The starting design is a nanobody of 112 residues, and the modelling cannot say with confidence where it sits on its target, a cysteine-rich CPCC domain-containing protein. Every structure and every change in binding described here is computed, and none is measured.

The target sequence: MKYTCIICGYKTLDGRYDWDICPICFWEDDVLYDGQDSDSPANGGLNISQAQANFMIFGACCLKDRGSVRAPTSQDEKDPDWQPLAEALRLLEEET

The starting nanobody: EVQLVESGGGLVQAGGSLRLSCVASGIDVRTNSMAWYRQPPGNERDWVATIVLKVSAYADSVKGRFTVSRDNAKNTLYLQMNSLEPEDTATYYCWDNNNAIWGQGTLVTVSS

The two are predicted to dock like this:
Amino acid sequence: MKYTCIICGYKTLDGRYDWDICPICFWEDDVLYDGQDSDSPANGGLNISQAQANFMIFGACCLKDRGSVRAPTSQDEKDPDWQPLAEALRLLEEET
Amino acid sequence: EVQLVESGGGLVQAGGSLRLSCVASGIDVRTNSMAWYRQPPGNERDWVATIVLKVSAYADSVKGRFTVSRDNAKNTLYLQMNSLEPEDTATYYCWDNNNAIWGQGTLVTVSS
């Protein structure tokens, strides 16, 4: 059974909250996720919402990890119940 | 069925410009995270640019030269490429992040 990565929504993890690394977005899963935004010490203090926005922009949780990720394929299963935090969407709606 | 069809590739001299198009069907480019990637000969596919909601973002190597945009009425994503360099030679792919769908690609060759 694969668990959903909270950043990219794909079922890539062998467990949750065990520092497993998502191969799609390179998130190290060190957060006990309950639907609330929080920061992740294993990912340099990056917030869940910012990592989700980052993935939606450049396909990785952090720009420095772009070279370590892989693009999803038709063999990857996205969780139909997963959605990004509202704060992630708000970050994408802000004008610069 | 989701389909992305790229066009507009070709041969162009260094310093020139080219506009790529990606016509989408089965999805709405207005709301999806849409991106351009490129695969130089003998290399892996690299991220170029993304447009999602009000954000446009670019790889450092193309910033200031390339512009991503969309025409929602035509359900089409564009990549305007200016000041082209030989290093921009690649097959360019349209990507829909929401559905994990690639287009078939369009070849851009920049000659010196």
């Amino acid at each position: 059974m694969k668990y959903t990565c909270i950043i990219c929504g794909y079922k890539t993890l062998d467990g949750r909250y065990d520092w497993d690394i998502c191969p799609i977005c390179f998130w190290e899963d060190d957060v006990l996720y309950d639907g609330q935004d929080s920061d992740s010490p294993a990912n340099g203090g990056l917030n869940i919402s910012q990592a989700q926005a980052n993935f939606m922009i450049f396909g990785a949780c952090c720009l420095k990890d772009r070279g370590s990720v892989r693009a999803p394929t038709s063999q990857d299963e996205k969780d139909p119940d997963w959605q990004p935090l509202a704060e992630a969407l708000r970050l994408l709606e802000e004008e610069t | 069925e989701v389909q992305l069809v790229e066009s507009g590739g070709g041969l162009v001299q260094a310093g020139g410009s080219l506009r790529l198009s990606c016509v989408a069907s089965g999805i709405d480019v207005r709301t999806n995270s849409m991106a351009w990637y490129r695969q130089p000969p003998g290399n892996e596919r690299d991220w170029v640019a993304t447009i999602v909601l009000k954000v446009s973002a670019y790889a450092d190597s193309v910033k200031g030269r390339f512009t991503v945009s969309r025409d929602n009425a035509k359900n089409t994503l564009y990549l305007q490429m200016n000041s082209l360099e030989p290093e921009d030679t690649a097959t360019y792919y349209c990507w829909d992040n929401n559905n994990a769908i690639w287009g078939q690609g369009t070849l851009v060759t920049v000659s010196s």

Residues are numbered sequentially along each chain, not by an antibody scheme. Each round makes one or two swaps in the best design so far, called the reference, and is judged against it.

Problem. Say whether A100M, in the binder's CDR3, raises predicted binding.

Solution. It doesn't; it lowers it. Methionine offers a longer, more flexible hydrophobic side chain than alanine, but neither version settles reliably on the target, so there are no contacts to explain the loss. The starting design remains the reference.

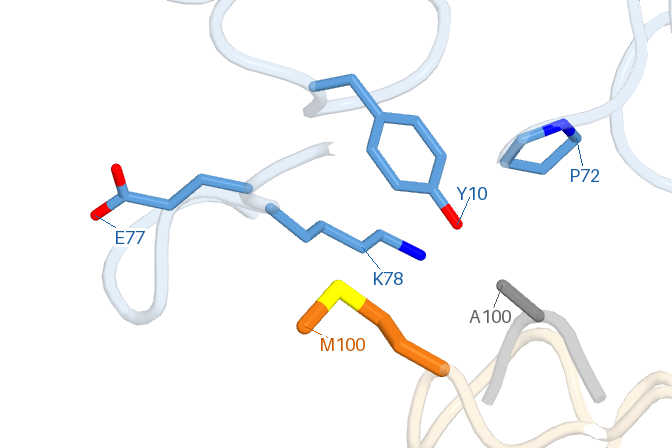
A100M is shown with the old side chain in gray, the new one in orange, and target residues Y10, P72, E77 and K78 in blue. Dashes in these pictures mark polar contacts in a single prediction; some don't hold up in repeat predictions, and the text doesn't count them.

Problem. Would the CDR2 variant V52Q be expected to bind the target less well than the reference?

Solution. Yes, weaker binding is predicted. A compact, greasy valine becomes a longer polar amide, and the binder's placement stays uncertain. The swap is dropped.

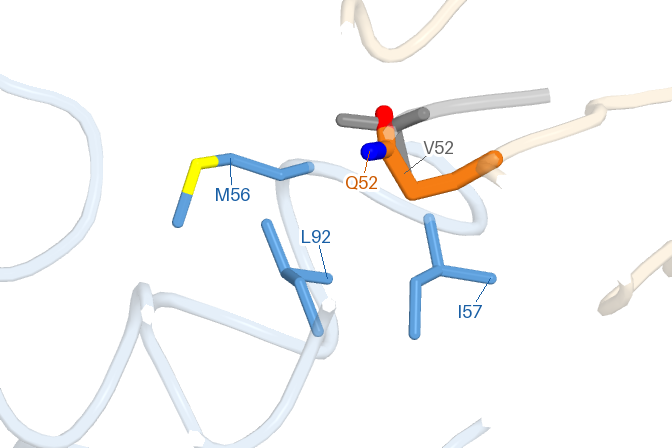
V52Q is shown with target residues M56, I57 and L92.

Problem. L53A/N97F, in CDR2 and CDR3 respectively: good idea or bad idea for predicted binding?

Solution. Bad idea; predicted binding drops. One loop loses most of a leucine while the other trades an amide for an aromatic ring. With no dependable structure and both swaps made together, neither can be singled out. The reference stands.

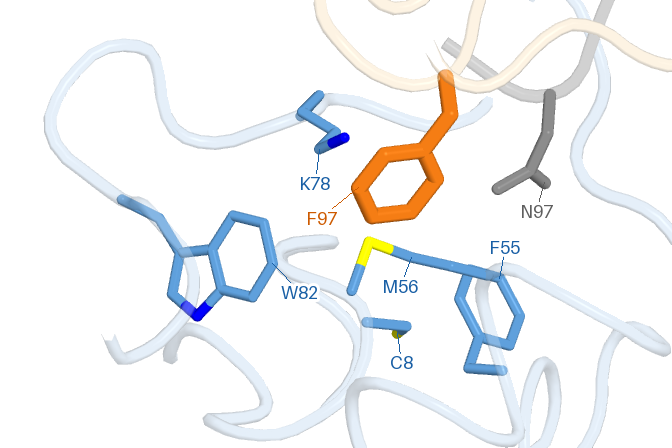
N97F is shown with target residues C8, F55, M56, K78 and W82.

Problem. True or false: with V52S in CDR2, the binder is no longer expected to bind as well as the reference.

Solution. True, it is expected to bind less well. Small serine and larger glutamine have now both fared worse than valine. That suggests the position prefers a hydrophobic side chain, though there is no trustworthy complex to confirm it. V52 stays.

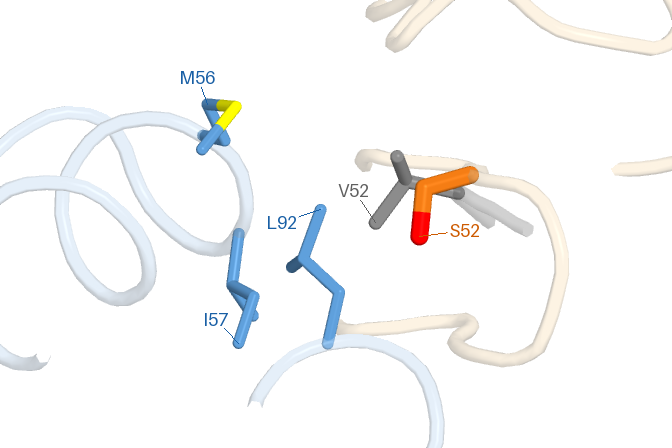
V52S is shown with target residues M56, I57 and L92.

Problem. Should L53W/N98L, spanning CDR2 and CDR3, be considered a predicted gain-of-binding variant?

Solution. No, it is predicted to lose binding. Tryptophan and leucine both add nonpolar surface, which generally pays only if there is a matching surface to bury it against. The binder still finds no definite site, and the pair is set aside.

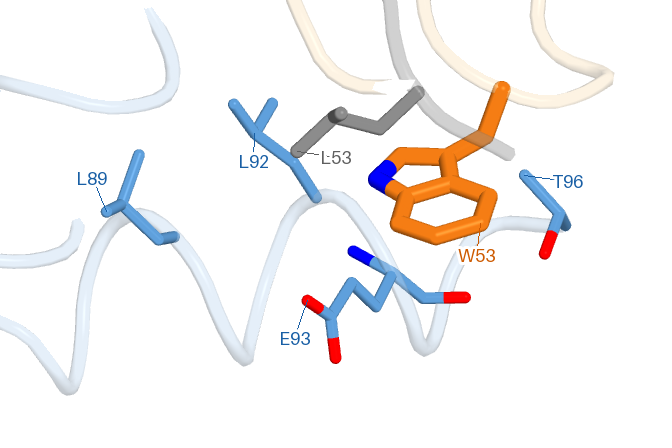
L53W is shown with target residues L89, L92, E93 and T96.

Problem. Suppose you are deciding whether to order S33K/N98H, which alters CDR1 and CDR3. Is it predicted to bind better or worse than the reference?

Solution. Worse; computed binding drops. A small serine becomes a long, positively charged lysine, and an amide becomes an imidazole ring. The placement is too uncertain to show why this hurts, and neither swap is kept.

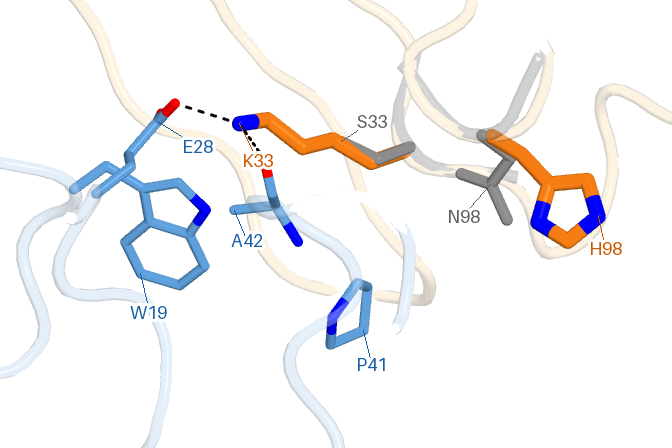
S33K/N98H is shown with target residues W19, E28, P41 and A42, with the old binder laid onto the new pose.

Problem. Say whether K54Q, in CDR2, raises modelled binding.

Solution. It doesn't; it lowers it. Glutamine keeps a polar tip but gives up lysine's positive charge. It is tempting to picture a broken salt bridge, yet neither design has a reliable position from which to identify one. K54 stays.

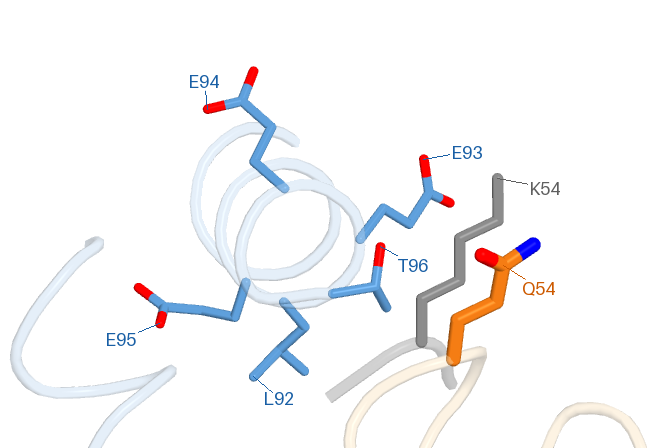
K54Q is shown with target residues L92, E93, E94, E95 and T96.

Problem. Would K54Y, at the same CDR2 position, be expected to bind less well than the reference?

Solution. Yes, weaker binding is expected, and the complex remains ill defined. An amide and an aromatic ring have both lost to lysine, so one may infer that its charge or flexible reach is useful against this acidic target. The reference is unchanged.

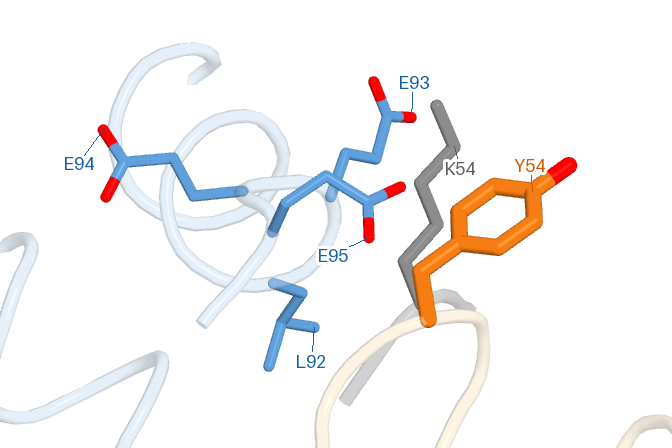
K54Y is shown with target residues L92, E93, E94 and E95.

Problem. Take L53N/N98I, in CDR2 and CDR3: good idea or bad idea?

Solution. Bad idea; modelled binding falls. The pair effectively moves a branched hydrophobic side chain from one loop to the other, with asparagine going the opposite way. No credible interface emerges to explain the result, and both swaps are discarded.

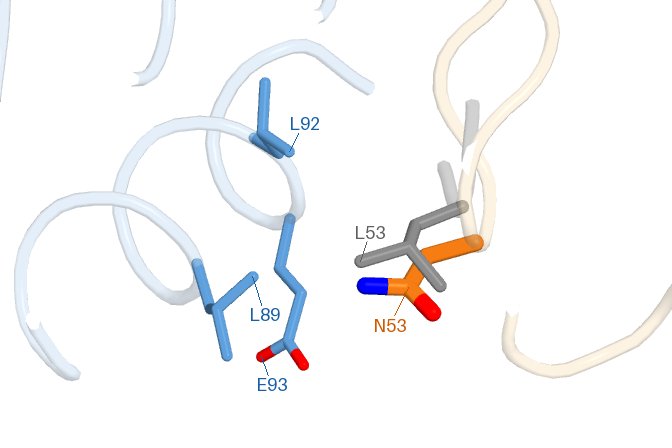
L53N is shown with target residues L89, L92 and E93.

Problem. True or false: with S33K/N98S, in CDR1 and CDR3, predicted binding falls short of the reference.

Solution. True, it is predicted to bind less well, again without a clear resting place. Lysine at binder position 33 has now lost alongside both histidine and serine at 98. Both pairs also remove N98, however, so lysine cannot take the blame alone. The reference holds.

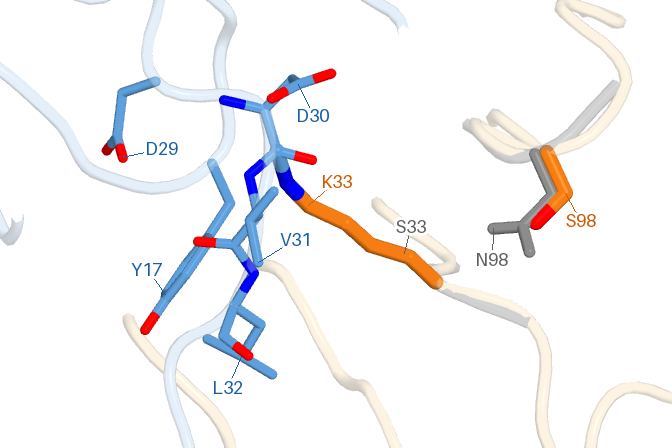
S33K/N98S is shown with target residues Y17, D29, D30, V31 and L32, with the old binder laid onto the new pose.

Problem. Should T50Y/V55Y, both in CDR2, count as a predicted gain-of-binding variant?

Solution. No, it loses binding in the prediction. Two small branched side chains become large aromatic ones, which could crowd the loop, but the binder's position is too doubtful to tell. The starting design is still the reference.

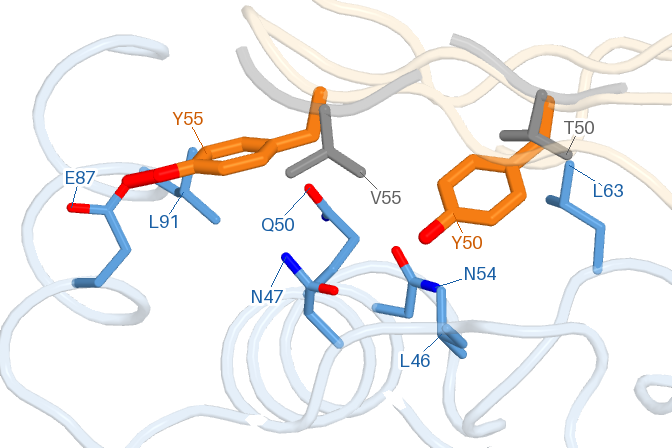
T50Y/V55Y is shown with target residues including L46, N47, Q50 and N54, with the old binder laid onto the new pose.

Problem. You are weighing an order for Y58E/N97Q, in CDR2 and CDR3. Should you expect it to bind better or worse than the reference?

Solution. Better; predicted binding improves, and the binder now takes up a defined position. Its Q97 rests against target F55 and M56 and hydrogen-bonds to the backbone of F55, while its own backbone bonds to target K78. Glutamine is one methylene longer than asparagine, which plausibly lets the amide reach the main chain of this target helix.

The binder's E58 makes no lasting contact with the target. That points toward Q97, but removing the tyrosine or adding a negative charge could act indirectly, so the credit belongs to the pair. Both swaps enter the new reference.

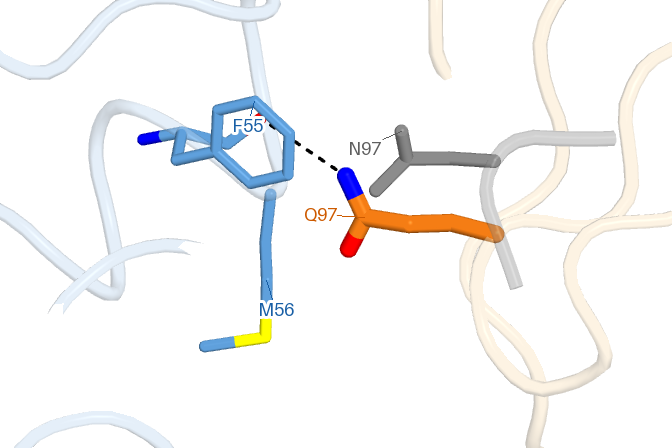
N97Q is shown with target residues F55 and M56.

Problem. Say whether S33G, in CDR1 of this new reference, raises predicted binding.

Solution. It does. The binder's S33 hydrogen-bonds to the backbone of target M56, whereas glycine has no side chain and keeps no steady hold on the target. The binder's Q97 then shifts: it gives up its hydrogen bond and packing with target F55 and bonds to the M56 backbone instead.

A reasonable inference is that removing the serine makes room for Q97 at M56. A preference for something small here would also fit the earlier lysine pairs, though they cannot prove it. Losing a hydrogen bond need not be costly when a neighbour can take over the partner. S33G is carried forward.

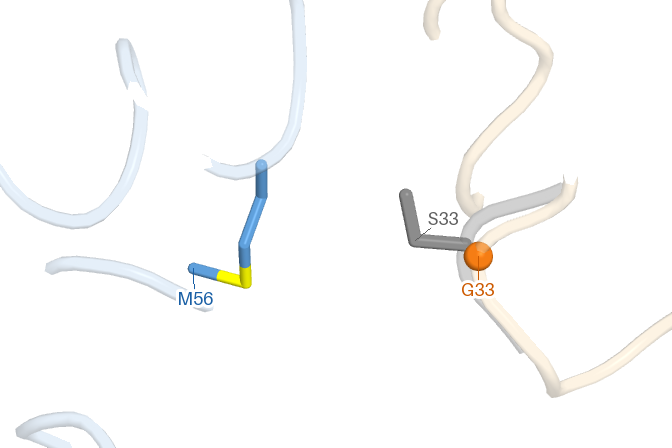
S33G is shown with target residue M56.

Problem. Would W95V/Q97R, both in CDR3, be expected to bind less well than the reference?

Solution. No; better binding is predicted. The binder's W95 leans on target P72, and the smaller valine has no persistent target contact. Where Q97 engages target M56 and K78, R97 hydrogen-bonds to the backbones of target F55, M56 and I57, lies against F55, G59 and P72, and bonds through its own backbone to Y10. Next door, the binder's N98 gains backbone hydrogen bonds to target Y10 and K78, plus a side-chain bond to K78.

Arginine's guanidinium group is well suited to the backbone carbonyls left exposed near the end of a helix. Shrinking the tryptophan may clear its way beside P72, but neither swap is tested alone. Both join the reference.

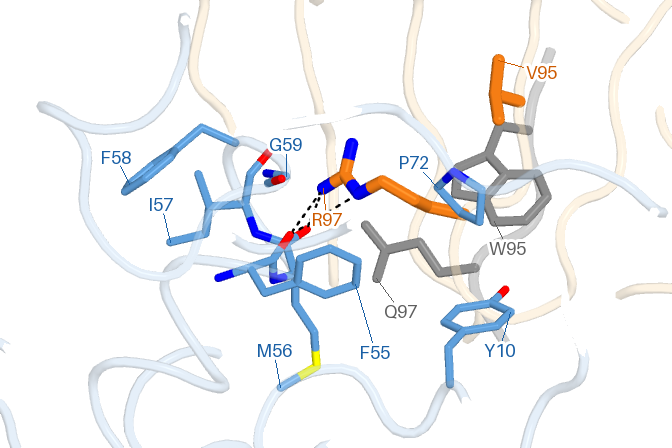
W95V/Q97R is shown with target residues Y10, F55, M56, I57, F58, G59 and P72.

Problem. Now L53I/A100Y, in CDR2 and CDR3: good idea or bad idea for modelled binding?

Solution. Bad idea; predicted binding drops sharply, and the binder can no longer be placed with confidence. In the reference, its L53 nestles against target L92 and E93, while A100 fits against target Y10, P72 and T73 and bonds through its backbone to Y10.

Tyrosine is probably too large for a space that suits a methyl group, a reading consistent with the earlier loss for methionine. Isoleucine, which branches closer to the backbone than leucine, may also spoil the fit against the target helix. The round cannot separate these effects, and neither swap is kept.

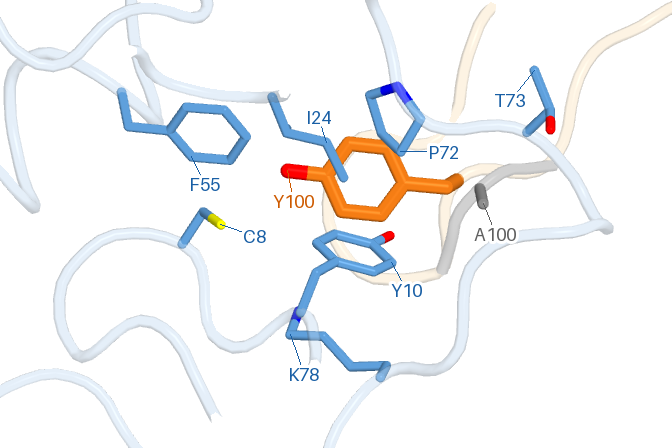
A100Y is shown with target residues including Y10, P72, T73 and K78, with the variant laid onto the earlier design's pose.

Problem. True or false: with V55D/R97Q, in CDR2 and CDR3, the binder is no longer expected to bind as well as the reference.

Solution. True, it is expected to bind far less well, and its position again becomes uncertain. The binder's V55 sits against target I57 and L92, a hydrophobic setting where a charged aspartate would likely be costly to bury. Glutamine, meanwhile, lacks the reach and guanidinium group with which R97 engages the target backbone from F55 to I57. Earlier references do hold a defined position with Q97, but they also have W95 and V55, so either swap or both could be responsible. The reference stands.

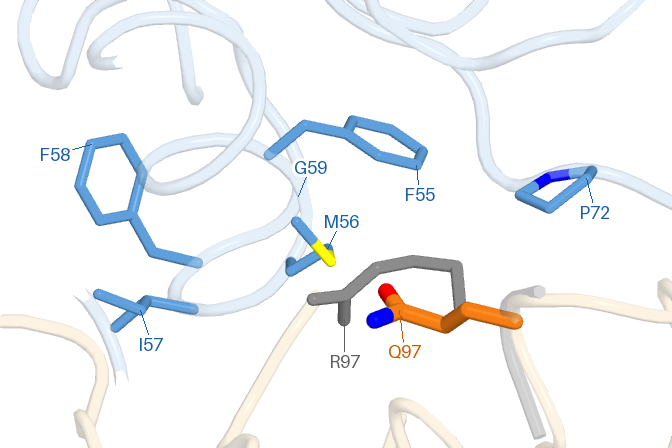
R97Q is shown with target residues F55, M56, I57, F58, G59 and P72.

The best design overall carries S33G/Y58E/W95V/N97R, with position 97 reaching arginine by way of glutamine. It is predicted to bind far better than the start, although confidence in its modelled interface is only moderate.

Its sequence: EVQLVESGGGLVQAGGSLRLSCVASGIDVRTNGMAWYRQPPGNERDWVATIVLKVSAEADSVKGRFTVSRDNAKNTLYLQMNSLEPEDTATYYCVDRNNAIWGQGTLVTVSS

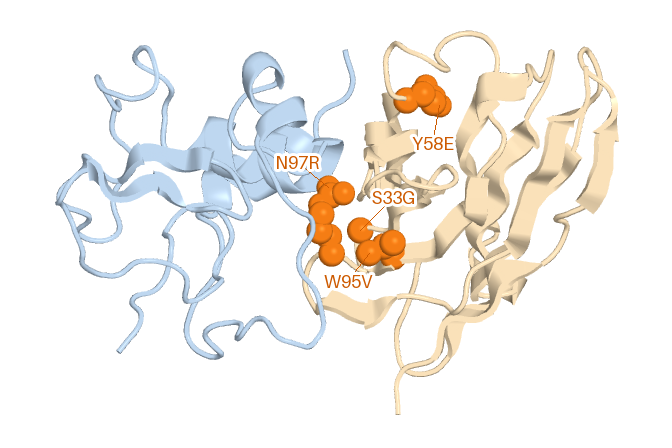
The whole final complex is shown with the target in pale blue, the binder in pale orange, and the side chains that differ from the start as orange spheres.

What, then, does this target want from a binder? In CDR3, the predictions favor arginine at 97 to meet the target backbone from F55 to I57, together with valine at 95 and, in CDR1, glycine at 33, both of which seem to leave room. They favor keeping N98 for hydrogen bonds to target Y10 and K78, and a small A100 against target Y10, P72 and T73. The binder's E58 comes along without a demonstrated role.

In CDR2, they favor modest hydrophobic side chains, V52, L53 and V55, gathered around target L92. The binder's T50 hydrogen-bonds to the backbone of target I57, and K54 lies by the acidic target residues E93 and E95 while pairing backbone to backbone with L92. Framework aromatics, untested by any swap, complete the modelled interface: Y37 against target A71, W102 at target A71 and P72, and W47 against target F58 and R66.

The predictions argue against polar residues at binder position 52 and against trading K54 for a neutral side chain. Less certainly, since the evidence comes mostly from paired swaps, they also disfavor bulk at 33, 50 or 100, a charge or large ring at 55, and replacing L53, R97 or N98.